The target is a CBS domain-containing protein from the Terrabacteria group.

Target sequence: MLTVADIMTPNVTTIASGATVAEAIDLMQQRQIRALLVEHRSQDMPFGMVTERDIVYTVVARGHNPEKVLVQDIMRQPCISLAPHLTIQEASQVLSDTSMQRAPVVQDGRLLGVISVTDIFMRGISEPALSH

Starting minibinder sequence: SNKKIAKKIRKLAKFLLKALDKLLKKVENDDSDDDSEEHIIKKESIIRKGRQNIKRVKQILRAMKNMDFKLILATLKAIAKQVFKVLIELKKQ

Computed backbone of the complex, before any changes:
Amino acid sequence: MLTVADIMTPNVTTIASGATVAEAIDLMQQRQIRALLVEHRSQDMPFGMVTERDIVYTVVARGHNPEKVLVQDIMRQPCISLAPHLTIQEASQVLSDTSMQRAPVVQDGRLLGVISVTDIFMRGISEPALSH
Amino acid sequence: SNKKIAKKIRKLAKFLLKALDKLLKKVENDDSDDDSEEHIIKKESIIRKGRQNIKRVKQILRAMKNMDFKLILATLKAIAKQVFKVLIELKKQ
Repeated sequence: MLTVADIMTPNVTTIASGATVAEAIDLMQQRQIRALLVEHRSQDMPFGMVTERDIVYTVVARGHNPEKVLVQDIMRQPCISLAPHLTIQEASQVLSDTSMQRAPVVQDGRLLGVISVTDIFMRGISEPALSH
Repeated sequence: SNKKIAKKIRKLAKFLLKALDKLLKKVENDDSDDDSEEHIIKKESIIRKGRQNIKRVKQILRAMKNMDFKLILATLKAIAKQVFKVLIELKKQ
């Protein structure tokens, strides 16, 4: 059956935890994406995440200057991660149980991609993509 | 074994929930008069992350059936490192 690895988004945009929120905003707007994964230098650390909603709620709504706020100050860390071998039903259950819209997919400390409710809706419900 | 690892996860989660509650109480009881933007941002960050981590630990316990136990342990250990770092920094005040 389809797994997380089959339908996830593998090309994940990342940002350093020491970057400013202004830099995160620029990157998200340039790439037209709503979330960034936040990496650390240590391979043993789970990834963080920052979303457009996080920035709006924690920086804009609070009147903070995005040039003075670091990604590490507002990021969600650690992220709950999913294994690539989970079936779509199992992954959907985790997202439902945790009220998450997306999660990093990690195997052996390596970031493989991101799985989202959108990925599941667009690629996990319809006819499976077949490789030819 | 999976029973042994699951028991370790529940024990660590229980410990972390207590430590997170202690951290939030210490930050909320901080009577510093420093109202600089830097101090406000840092205090907001500590409180927000503490509340998020409590939720995250509870979410992990609810979702364990469908999660890789190695990923769970890495997540809980990362939370533990964050909590102890903040508690140590608060002691310096």

All structures and changes in binding described here were predicted by computation, and none was confirmed by measurement.

## Candidate 1

The first candidate swapped the binder's K to L at position 55 and Q to A at position 59, and the pair was computed to be favorable. Both sites lay in helix 2. Q59 had hydrogen-bonded to the backbone of target T98, whereas A59 only rested against that residue. Position 55 made no lasting contact before or after, so the contacts did not explain the gain. This became the best design so far.

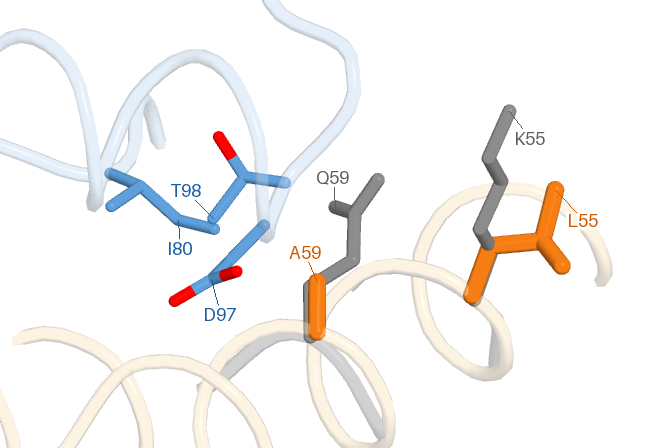
Q59A and K55L near target I80, D97 and T98, with old side chains gray, new ones orange and target residues blue. Each close-up shows one of several predicted models, with close polar atoms joined by dashes; the discussion ignores those that don't recur across predictions.

## Candidate 2

Swapping I to L at position 41, R to F at 48, K to Y at 49 and A to R at 63 was computed to be strongly unfavorable. No reliable bound arrangement emerged. Binder I41 had nestled against target H64, V69 and D73, while R48 and K49 had hydrogen-bonded to the target backbone. Aromatic rings may have suited that polar stretch poorly, but no single swap could be blamed.

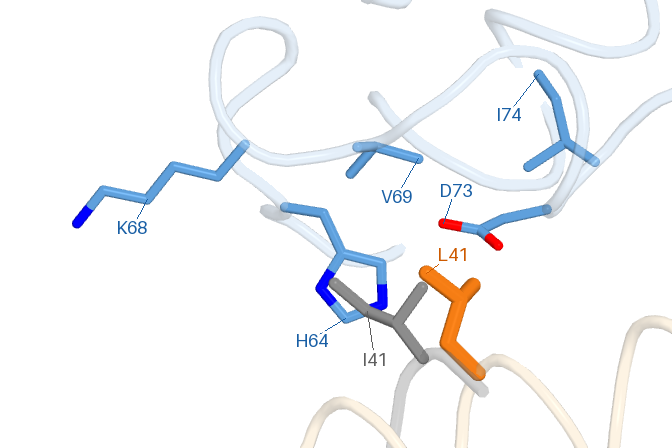
I41L near target H64, V69, D73 and I74.

## Candidate 3

This candidate carried E to F at position 44, K to Y at 49, R to Y at 56 and T to I at 75, a set computed to be very unfavorable. Its placement on the target was uncertain. Binder E44 had formed a salt bridge with target R62, which phenylalanine cannot do, and the backbone hydrogen bonds from binder K49 and R56 were also put at risk.

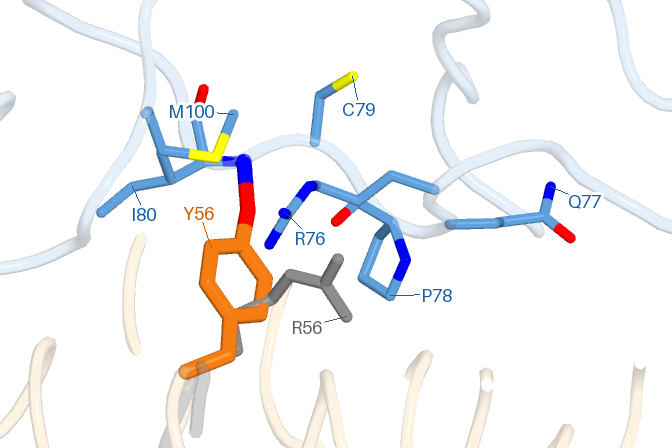
R56Y near target Q77, P78 and I80.

## Candidate 4

Four swaps, K to R at position 42, E to P at 44, R to Q at 56 and A to G at 78, were computed to be unfavorable. The binder lost its salt bridges to target D73 and R62, and G78 only grazed target P46 and P78. Binder Q56 still hydrogen-bonded to the target backbone. Proline and glycine tend to destabilize helices, which may have added to the cost.

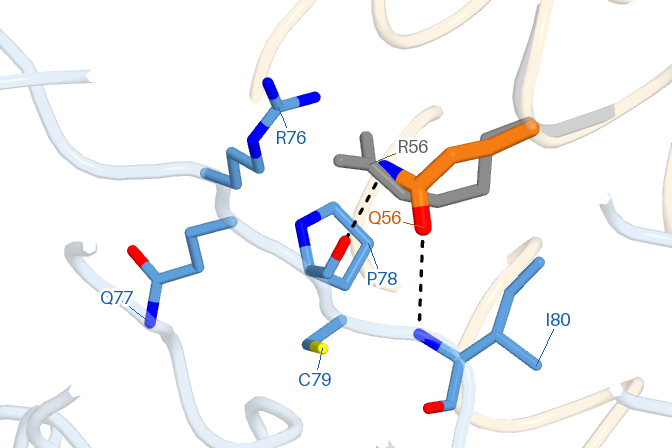
R56Q near target Q77, P78 and I80.

## Candidate 5

E to I at position 44, together with Q to E at 52, was computed to be highly unfavorable. The binder had no dependable placement. Its Q52 had only brushed target M75 and R76, while E44 had paired with target R62. Losing that charge pair was a plausible cause, although the new charge at 52 could also have mattered.

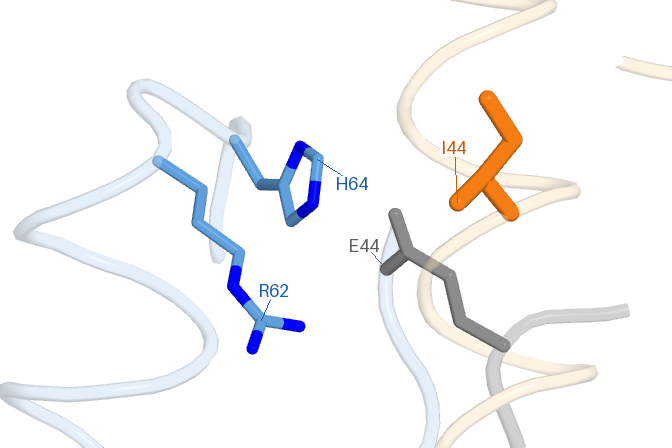
E44I near target R62 and H64.

## Candidate 6

The combination of N to L at position 66, M to F at 67 and L to E at 71 was computed to be neutral. In the binder's loop, L66 still lay against target E90, and F67 against I80 and V94. In helix 3, E71 traded broad packing for a hydrogen bond to target S81. The best design so far stayed unchanged.

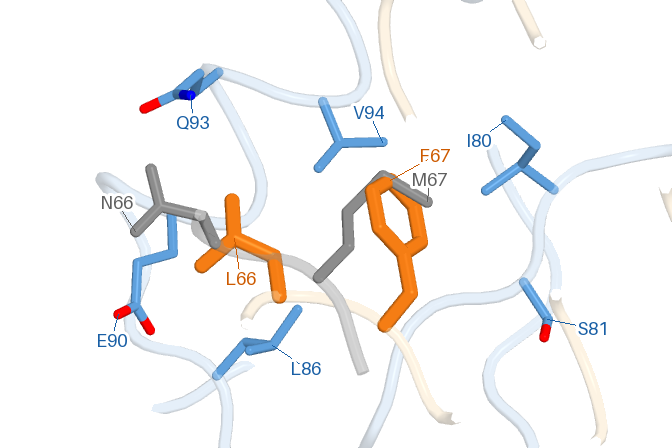
N66L and M67F near target I80, E90 and V94.

## Candidate 7

Here the swaps were R to E at position 48, R to A at 56, A to L at 59 and R to K at 62, and the effect was computed to be negligible. Binder E48 turned a like-charge encounter with target R62 into a salt bridge. However, backbone hydrogen bonds to target D73, P78 and D97 disappeared, perhaps cancelling the benefit. These swaps were not kept.

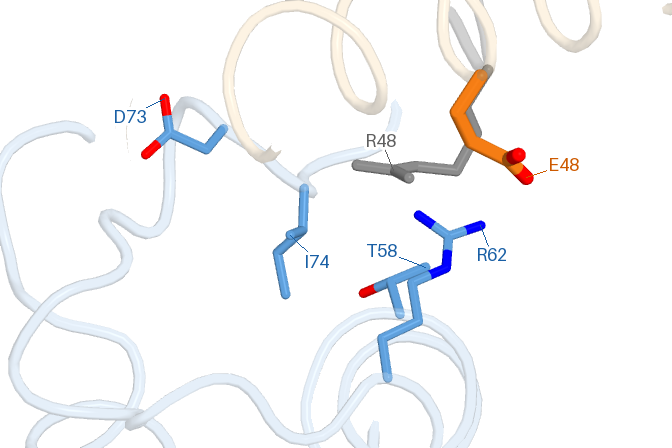
R48E near target T58, R62 and D73.

## Candidate 8

K to N at position 49, R to K at 62 and L to E at 71 were together computed to be favorable. Binder N49 hydrogen-bonded to the backbone of target Q77, where the lysine had reached Q72. Binder K62 formed a salt bridge with target D97, and E71 bonded to target S81 while still touching V106. The last two swaps had each appeared in neutral candidates, so their value may have depended on context. All three were carried forward.

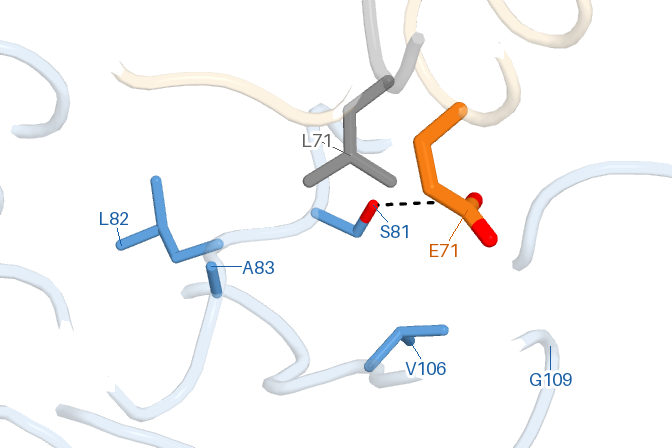
L71E near target S81, A83 and V106.

## Candidate 9

The next set, I to E at position 5, R to N at 56, M to F at 67 and A to K at 74, was computed to be favorable. Binder M67 had by then only skimmed the target, whereas F67 settled onto the nonpolar I80 and V94. Binder K74 reached beyond the old alanine to hydrogen-bond with the backbone of target Q43. These gains may have outweighed the backbone bonds lost at binder position 56, which still touched target I80. Position 5, in helix 1, made no lasting contact. This became the best design so far.

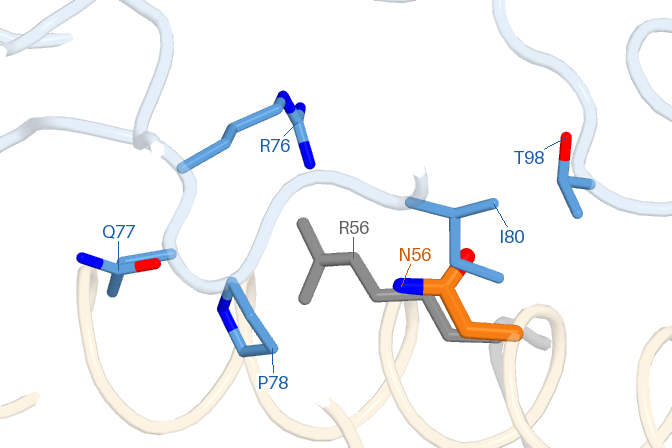
R56N near target Q77, P78 and I80.

## Candidate 10

Changing R to Y at position 48 and E to D at 71 was computed to be unfavorable. Binder Y48 hydrogen-bonded to target D54 and R76 but gave up the arginine's contacts with T58 and the I74 backbone. The shorter D71 bonded to target S81 and no longer touched V106. The new bonds apparently did not repay those losses.

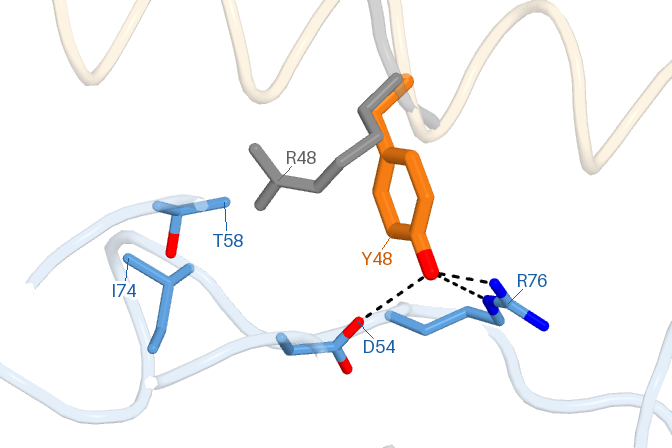
R48Y near target D54, T58, I74 and R76.

## Candidate 11

With S to N at position 45, N to H at 53 and F to I at 67, the change was computed to be unfavorable. Binder N45 added a bond to the backbone of target M75, and H53 leaned on target P78. Binder I67, however, lost hold of target I80 and V94, suggesting that a shorter, branched side chain could not cover this patch.

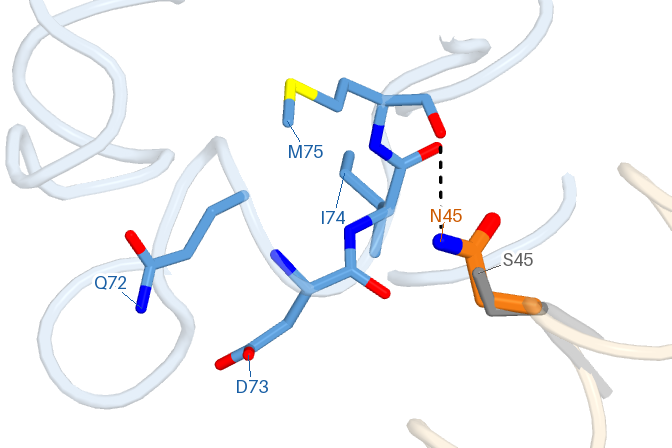
S45N near target D73, I74 and M75.

## Candidate 12

Swapping R to K at position 48, K to H at 65 and N to H at 66 was computed to be neutral. Binder K48 kept the bond to the backbone of target I74 and paired with D54, but remained near the positive R76. Binder H66 added contact with target E90, while position 65 stayed unengaged. None of the swaps was retained.

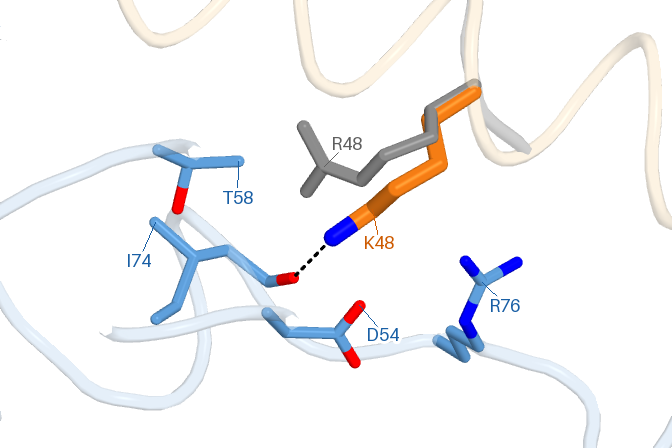
R48K near target D54, I74 and R76.

## Candidate 13

This candidate combined E to D at position 37, K to D at 62, F to E at 67 and K to Y at 74, and was computed to be strongly unfavorable. Binder D37 still touched target H64, and Y74 made extensive contact with target Q43 through P46. Yet D62 faced target D97 with a like charge, and E67 abandoned target I80 and V94. Repulsion and lost nonpolar packing probably dominated.

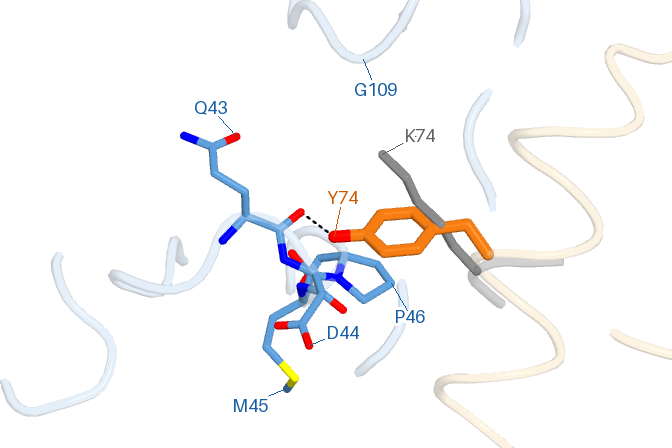
K74Y near target Q43, D44, M45 and P46.

## Candidate 14

Two swaps, N to Y at position 49 and E to Y at 71, were computed to be very unfavorable. Binder Y49 kept a bond to the backbone of target M75 but lost the one to Q77. Binder Y71 gained contacts with target P46, F47, C79 and S81, while packing on D73 and D97 faded elsewhere. The contacts did not readily explain so large a drop, though the bulky rings may have shifted the fit.

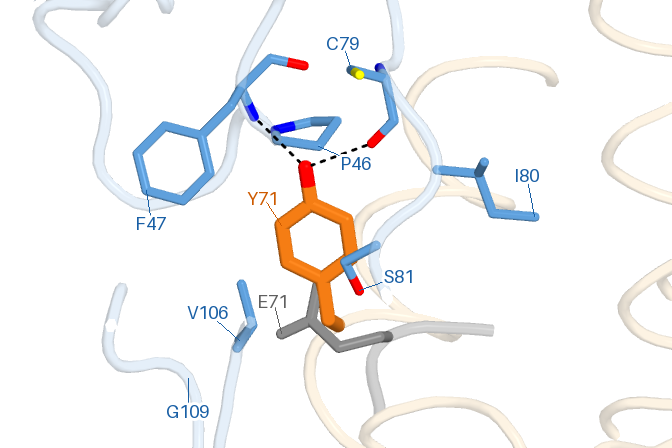
E71Y near target P46, F47, S81 and V106.

## Candidate 15

The effect of E to D at position 44 with K to M at 62 was computed to be negligible. Binder D44 preserved the salt bridge to target R62, so a shorter acid appeared sufficient. Binder M62 lost the bridge to target D97, suggesting that this charge pair was dispensable here. The best design so far was unchanged.

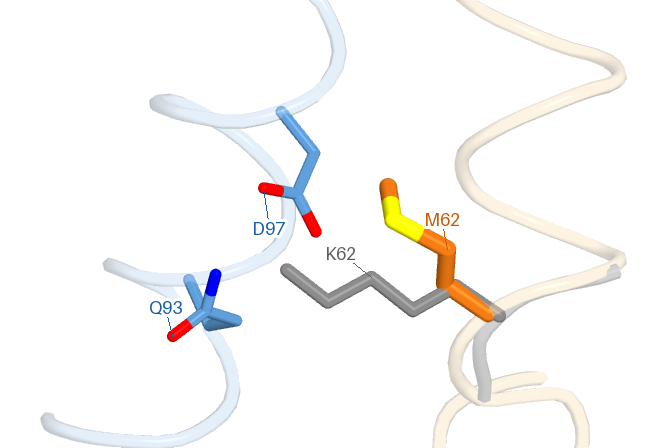
K62M near target Q93 and D97.

## Candidate 16

In the binder's loop, N to L at position 66 and D to E at 68 were computed to be favorable. L66 lay against target L86 and E90, where the asparagine had touched V94. The longer E68 reached the backbone of target D108, despite their like charges, and binder E71 regained its bond to target S81. The leucine pairing and the added bonds may each have helped. Both swaps were kept.

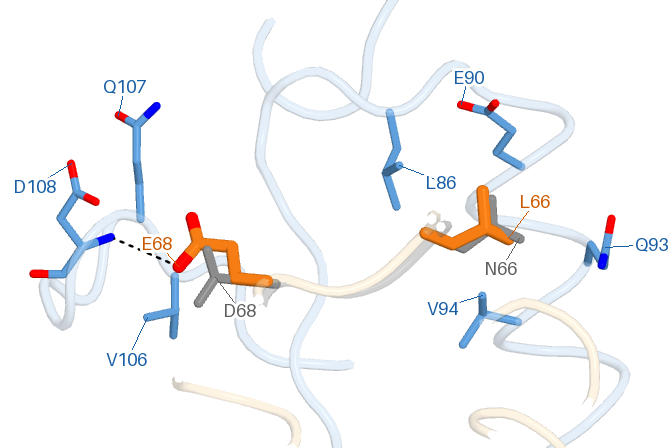
N66L and D68E near target L86, E90, V94 and D108.

## Candidate 17

N to Q at position 53 plus E to Q at 71 was computed to be neutral. Binder Q53 hydrogen-bonded to the backbone of target Q77 and P78, and Q71 kept the bond to target S81 without touching V106. Bonds to target M75 and D108 were lost elsewhere, possibly offsetting the gains. Neither swap was adopted.

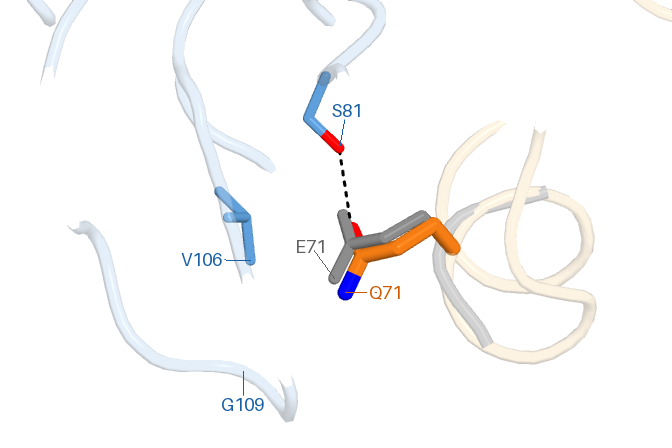
E71Q near target S81, V106 and G109.

## What the target wants

Candidate 16, which accumulated the swaps of candidates 1, 8 and 9, was the best overall. It was computed to be far more favorable than the starting design, with a confidently predicted interface.

Final sequence: SNKKEAKKIRKLAKFLLKALDKLLKKVENDDSDDDSEEHIIKKESIIRNGRQNILNVKAILKAMKLFEFKEILKTLKAIAKQVFKVLIELKKQ

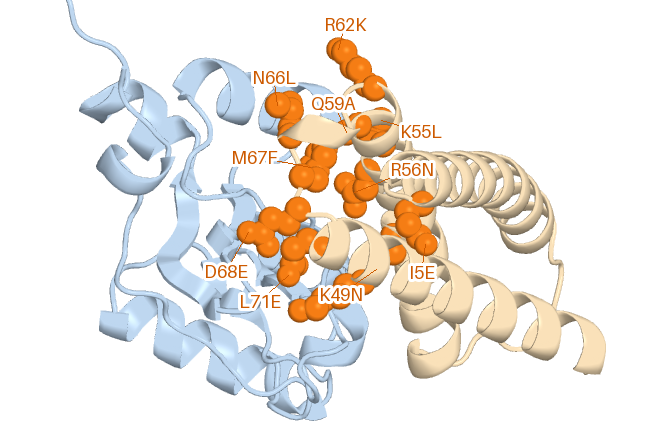
The final complex, with the target pale blue, the binder pale orange and side chains that differ from the start as orange spheres.

Along binder helix 2, the predictions favored an acid at position 44 facing target R62, and polar side chains such as S45, R48 and N49 bonding to the target backbone from D73 to Q77. Binder I41 supplied packing against target H64 and V69. In the binder's loop, they favored phenylalanine at 67 over target I80 and V94, leucine at 66 beside target L86, and glutamate at 68 reaching the D108 backbone.

In helix 3, the preferred design had glutamate at 71 by target S81 and V106, lysine at 74 by target Q43, and nonpolar packing from 78 and 79 on target P78. Binder position 62, opposite target D97, held lysine but tolerated methionine.

The predictions argued against nonpolar residues at binder position 44, aromatic rings at 48, 49 or 71, an acid at 62, and isoleucine or glutamate at 67. Because swaps always came in groups, these preferences remain inferences, and extra contacts alone did not ensure better predicted binding.